# Mutations in a minibinder against a bacterial DUF2771 family protein

The target is a bacterial DUF2771 family protein.

Target sequence: MVIAAAAALTLTACEKPAPGVSVFAGTTTKFQEAICWAFDSPALEPGDCAQSLIAEASTGDNVPRIPVVPGETIGISVDPVVADSGWSPVIGQQRLVSTPLETTYYRFTYPDLQEIPPDGVLLQVVAGRGDAAKGIWVFRLERS

Starting binder sequence: MSNLSDEEFLLLHFAYMILFRGGYGDKEYYARIALKELREENPELAKRFKENPKEVMEIIREAGEEAFSDYLEEEGITFDEFLEKVAEIVDKV

All structures and outcomes are computed rather than measured, with each change in binding reflecting how a predictive model rates that variant's interface.

## Ile33 to Lys and Glu37 to Tyr

Mutating Ile33 to Lys and Glu37 to Tyr in the starting binder, the first parent, is predicted to be damaging. Both lie in helix 2, where Ile33 rests against target Pro80 and Glu37 hydrogen-bonds to the backbone and side chain of target Thr104. The mutant cannot be placed reliably, perhaps because lysine brings charge to a nonpolar contact or because tyrosine cannot reproduce the carboxylate's bonds.

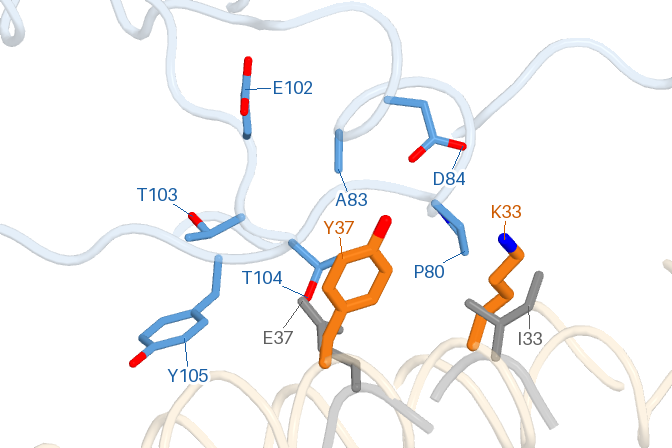
Ile33 to Lys and Glu37 to Tyr, with old side chains in gray, new ones in orange and target residues, including Pro80 and Thr104, in blue. Only one of the repeated predictions is pictured each time, with dashes for its possible hydrogen bonds; the text goes by what most predictions agree on, which may be fewer bonds.

## Phe9 to Arg and Glu41 to Trp

With Phe9 to Arg and Glu41 to Trp, predicted affinity falls. In the parent, Phe9 of helix 1 lies among target Phe24, Gly75, Tyr105 and Arg107, while Glu41 of helix 2 hydrogen-bonds to that same tyrosine. No dependable complex emerges. Placing an arginine beside target Arg107 may be repulsive, although losing the glutamate could also contribute.

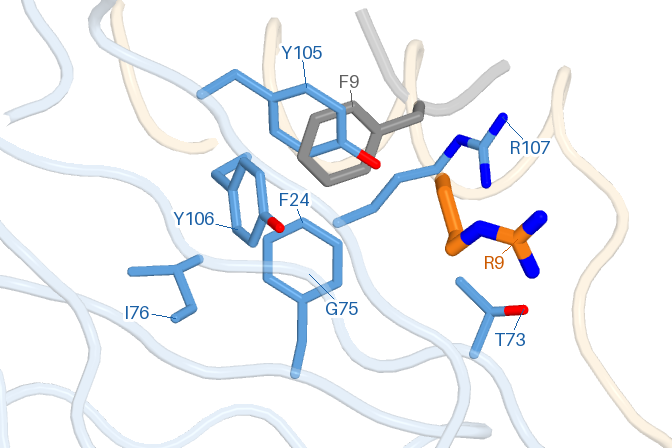
Phe9 to Arg, with target Phe24, Gly75, Tyr105 and Arg107.

## Tyr16 to Phe and Phe20 to Ala

The design carrying Tyr16 to Phe and Phe20 to Ala is favored by the calculation and becomes the parent. Binder residue 16, in helix 1, moves from target Phe24 to Val21, Ser22, Phe31, Ser77 and Val78. In the following loop, alanine gives up the contacts Phe20 made with target Gly20, Phe31 and Asp79.

The binder shifts, bringing its Phe9 against target Thr73 and Ile74 and losing some hydrogen bonds elsewhere. Removing a hydroxyl and a neighboring ring may let helix 1 settle more snugly, but this design does not separate the two effects.

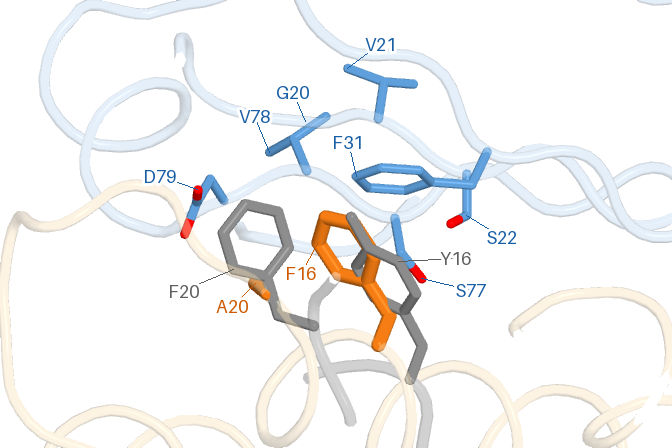
Tyr16 to Phe and Phe20 to Ala, with target Ser22, Phe31, Ser77 and Asp79.

## Asn3 to Lys and His13 to Arg

Combining Asn3 to Lys with His13 to Arg makes the modelled interaction much weaker. The parent's Asn3, in the N-terminal loop, hydrogen-bonds to the backbone of target Thr73. Its His13, in helix 1, bonds to target Ser77 and Thr104 and lies against Tyr105. The mutant's position is uncertain, but longer, positively charged side chains plausibly fit these close polar contacts poorly.

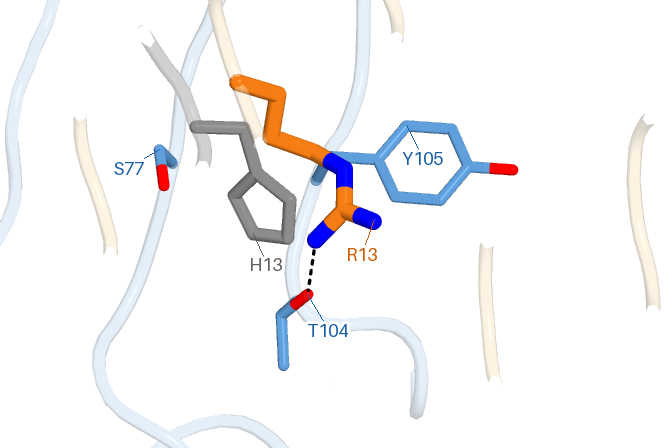
His13 to Arg, with target Ser77, Thr104 and Tyr105.

## Glu66 to Asp

Glu66 to Asp, in helix 5, is predicted to be harmless but brings no clear gain, so the parent is kept. Glutamate only grazes target Thr27, whereas aspartate sits against it. The charge is conserved, and side-chain length seems to matter little at this contact.

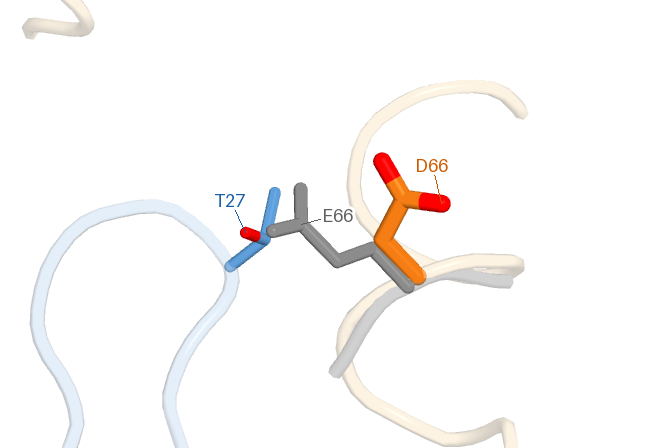
Glu66 to Asp beside target Thr27, with the parent superimposed on the new pose.

## Phe9 to Glu and Gly23 to Tyr

The calculation disfavors Phe9 to Glu together with Gly23 to Tyr. The parent's Phe9 touches target Phe24, Thr73, Ile74, Gly75 and Arg107, while its loop residue Gly23 has no consistent partner. The mutant yields no trustworthy arrangement. Glutamate might complement target Arg107 in charge, but it probably cannot replace the ring's packing, and replacing glycine may separately strain the loop.

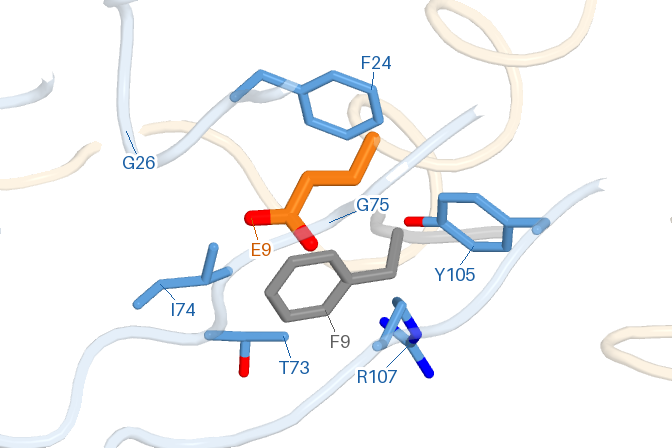
Phe9 to Glu, with target Phe24, Thr73, Ile74, Gly75 and Arg107.

## Phe9 to Pro and Leu12 to Lys

On mutating Phe9 to Pro and Leu12 to Lys, predicted affinity falls sharply. Both helix 1 residues contact target Phe24 in the parent, and their replacements leave the binding mode unresolved. Proline lacks the backbone NH needed for helical hydrogen bonding, and lysine puts charge on a hydrophobic face, so either could disrupt this patch.

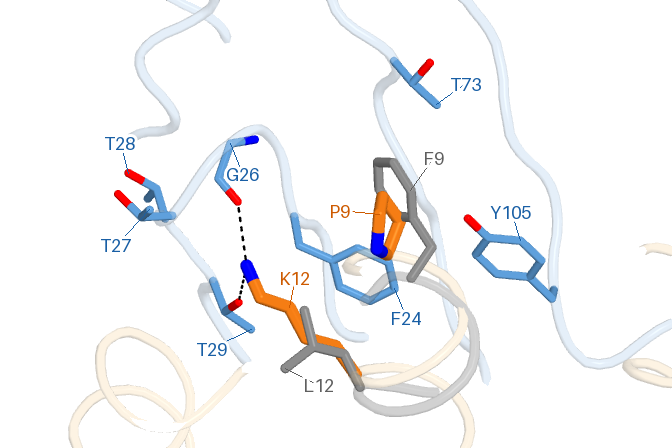
Phe9 to Pro and Leu12 to Lys, with target Phe24, Thr29 and Tyr105.

## Ala67 to His

Ala67 to His is predicted to be highly advantageous, and this design becomes the parent. The alanine, in helix 5, simply touches target Thr29. Histidine hydrogen-bonds to target Thr29 and the Gly26 backbone while lying along Thr27 and Thr28. Its ring can both donate and accept hydrogen bonds, which appears to suit this threonine-rich stretch and to outweigh some packing lost by binder Leu4 and Phe16.

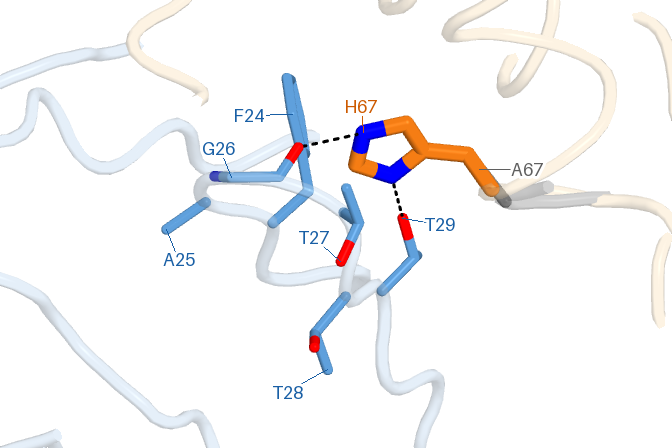
Ala67 to His beside target Gly26, Thr27, Thr28 and Thr29, with the parent superimposed on the new pose.

## Met17 to Trp and Tyr24 to Leu

Pairing Met17 to Trp with Tyr24 to Leu is strongly disfavored by the calculation. In the parent, Met17 of helix 1 contacts target Pro80 and Thr104, and binder loop residue Tyr24 reaches target Lys16, Pro19 and Val81. Neither replacement keeps a lasting contact. Binder Tyr29 and Tyr30 also lose their packing against target Pro80 and Asp79, respectively. A new salt bridge from binder Arg21 to target Asp79 apparently cannot compensate.

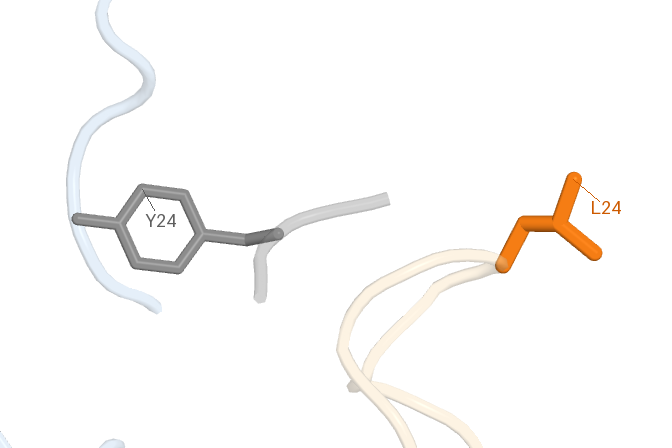
Tyr24 to Leu, with the parent superimposed on the new pose and no target residue near enough to draw.

## Phe49 to Leu and Pro53 to Leu

With Phe49 to Leu and Pro53 to Leu, the modelled interaction gets much stronger, and both mutations pass into the parent. These positions, in helices 3 and 4, have no persistent target contact before or after, so contacts do not explain the gain. A change in the binder's internal packing is one possibility.

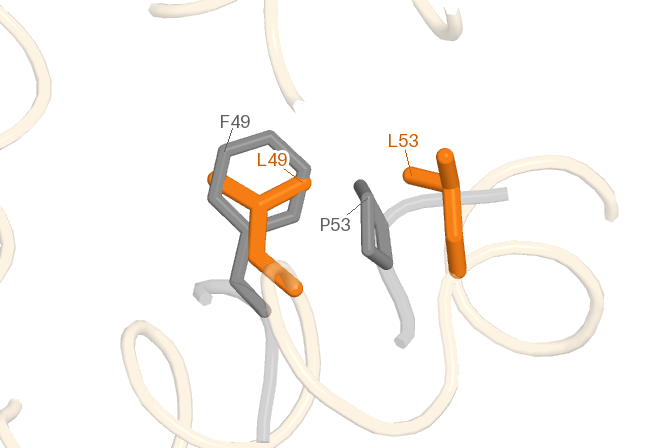
Phe49 to Leu and Pro53 to Leu, with no target residue in drawing range.

## Leu19 to Met and Leu53 to Pro

Leu19 to Met, combined with the reversion Leu53 to Pro, is predicted to be tolerated, and the parent stays. Neither position engages the target, though binder Tyr24 gains a hydrogen bond to the backbone of target Pro17. Restoring proline at little cost hints that Leu49 matters more in the preceding gain, but the accompanying methionine prevents a firm assignment.

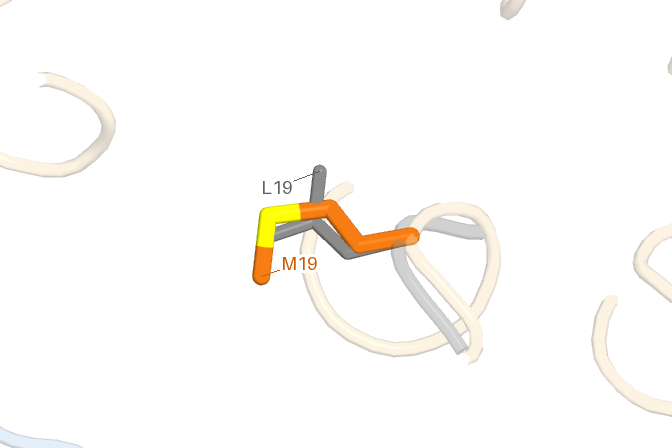
Leu19 to Met, with no target residue close enough to show.

## Ala34 to Ile

Ala34 to Ile is predicted to be very harmful. This helix 2 alanine makes no regular target contact, and isoleucine only brushes target Thr104. Binder Met17, however, leaves target Pro80 and Thr104 for Ser77. The larger, branched side chain probably crowds the methionine out of position, suggesting that a residue can be useful simply by leaving room.

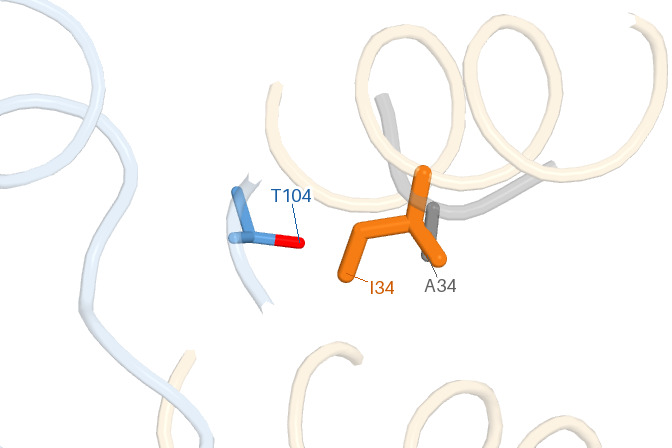
Ala34 to Ile, with target Thr104.

## Ala20 to Phe and Leu53 to Pro

Two reversions, Ala20 to Phe and Leu53 to Pro, together lower predicted affinity. The restored ring meets target Ser22 and Phe31, where alanine makes no stable contact, while binder Asn3 loses its packing against target Glu72. Binder position 53 stays off the interface. Since proline appeared tolerable there earlier, the ring is the likelier cause.

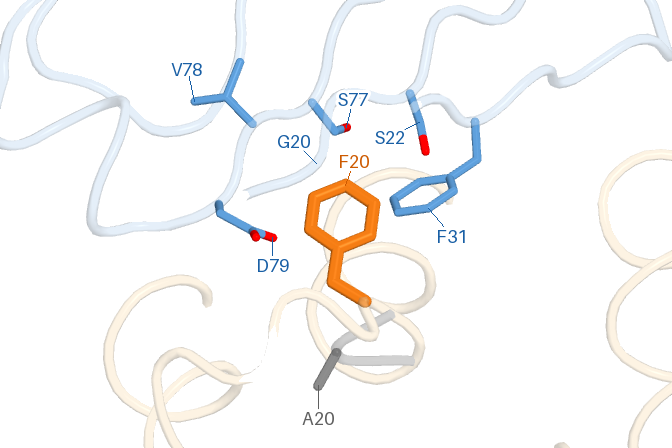
Ala20 to Phe, with target Gly20, Ser22, Phe31 and Asp79.

## Met1 to Lys and His67 to Ser

The design with Met1 to Lys and His67 to Ser has a far weaker modelled interaction. The parent's Met1 has no fixed partner, but its His67 hydrogen-bonds to target Thr29 and the backbones of Gly26 and Thr28. The mutant cannot be positioned with confidence. Serine is probably too short to span this network, although an effect of the terminal lysine is not excluded.

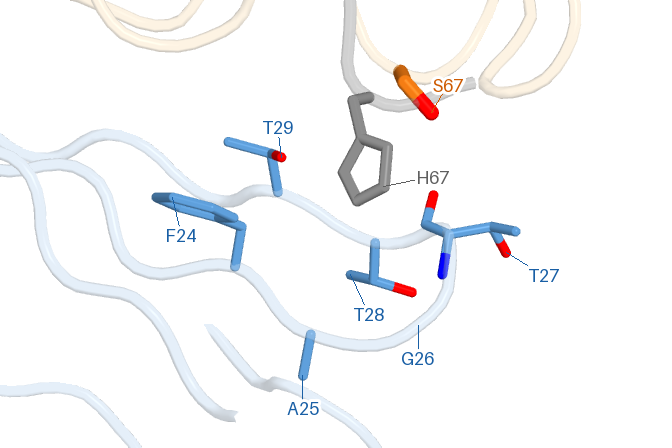
His67 to Ser beside target Gly26 through Thr29, with the variant superimposed on the parent's pose.

## Ala20 to Phe

Ala20 to Phe alone is disfavored by the calculation. The ring again adds contacts with target Ser22 and Phe31, so more contact need not mean higher predicted affinity. This design isolates a preference for alanine over phenylalanine in the binder loop, possibly because bulk there hinders the seating of helix 1.

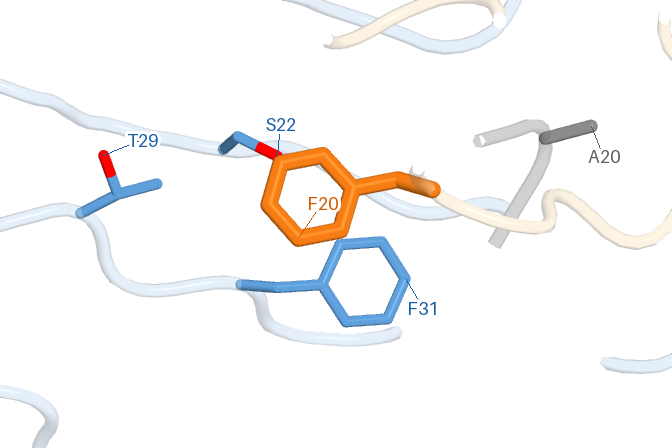
Ala20 to Phe, with target Ser22, Thr29 and Phe31.

## Leu19 to Met and Ala20 to Phe

When Leu19 to Met accompanies Ala20 to Phe, predicted affinity falls steeply. Binder residue 19 still does not engage the target, but the ring now lies against target Thr29. Binder Leu4 loses target Phe24, binder Phe9 loses target Gly75, and binder His67 trades packing on target Thr27 for Gly26. The methionine, apparently tolerated beside alanine, may aggravate the misfit of a bulky neighbor.

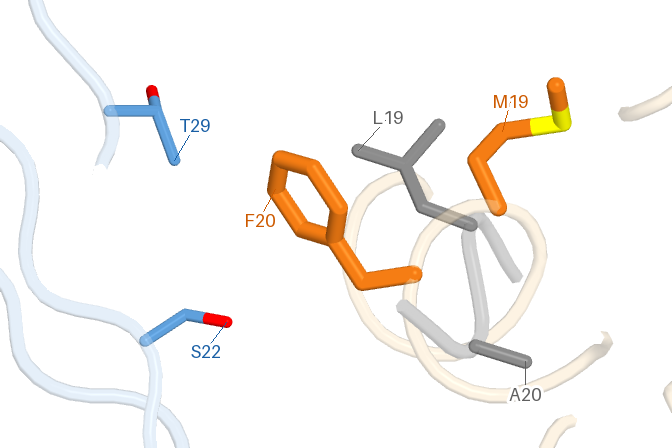
Leu19 to Met and Ala20 to Phe, with target Ser22 and Thr29 and the parent superimposed on the new pose.

## Asp6 to Trp and His67 to Ser

Asp6 to Trp with His67 to Ser is predicted to be severely damaging. In helix 1, tryptophan replaces the aspartate's salt bridge to target Arg107 with packing against Tyr105 and Arg107, and binder Glu41 loses its own bridge to that arginine. Binder Ser67 retains hydrogen bonds to target Gly26 and Thr29, the latter through its own backbone, but lacks histidine's contacts with target Thr27 and Thr28. Both sets of losses plausibly contribute.

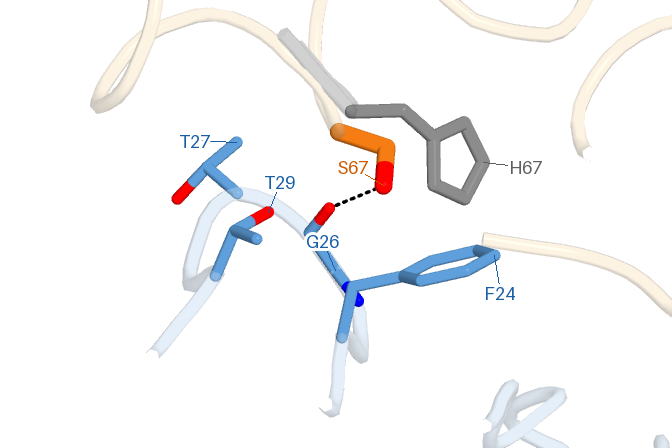
His67 to Ser beside target Gly26, Thr27 and Thr29, with the parent superimposed on the new pose.

## Asp6 to Tyr and Ile33 to Leu

Mutating Asp6 to Tyr and Ile33 to Leu greatly weakens the modelled interaction, and the parent is retained. The original residues form a salt bridge with target Arg107 and a nonpolar contact with target Pro80, respectively. No reliable structure shows what replaces these. Losing the charge seems the more drastic change, but leucine's different branching could also matter.

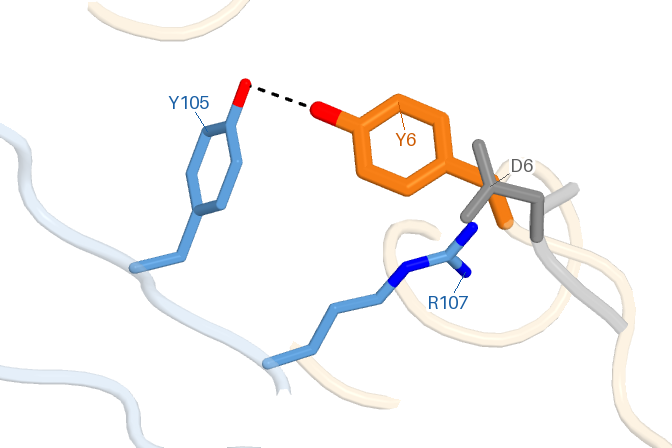
Asp6 to Tyr, with target Tyr105 and Arg107.

## The resulting design and the target's preferences

The best design carries Tyr16 to Phe, Phe20 to Ala, Phe49 to Leu, Pro53 to Leu and Ala67 to His. Its interface is modelled with confidence, and its predicted affinity is far above that of the starting binder.

Final binder sequence: MSNLSDEEFLLLHFAFMILARGGYGDKEYYARIALKELREENPELAKRLKENLKEVMEIIREAGEEHFSDYLEEEGITFDEFLEKVAEIVDKV

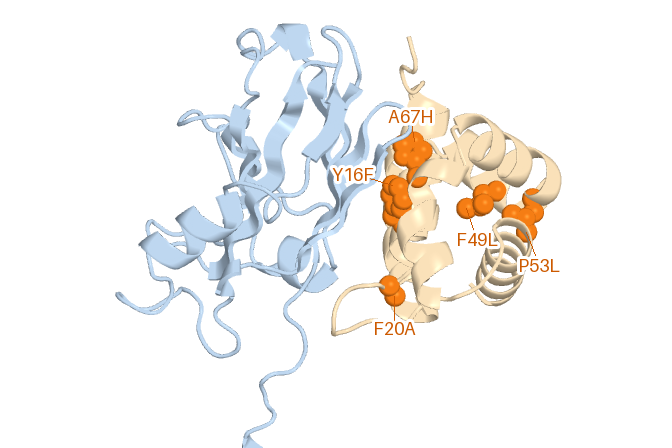
The final complex, with the target in pale blue, the binder in pale orange and side chains that differ from the start as orange spheres.

The predictions favor a hydrophobic face on helix 1, where binder Phe9, Leu12 and Phe16 gather around target Phe24, and a second nonpolar patch, where binder Met17 and Ile33 cover target Pro80. Polar contacts complete the interface. Binder His13 and Glu37 hydrogen-bond to target Thr104, and the binder's acidic Asp6 and Glu41 pair with target Arg107. These positions were mutated only in pairs, so their individual importance is inferred.

Single mutations give clearer support for histidine at binder position 67, facing target Gly26 through Thr29, and for small side chains at binder positions 20 and 34. Away from the interface, leucines at binder positions 49 and 53 are favored together, though the latter may be dispensable. The predictions argue against charge or proline on the hydrophobic face, against aromatic replacements for the acids beside target Arg107, and against added bulk at binder positions 20 and 34, even when it creates new contacts.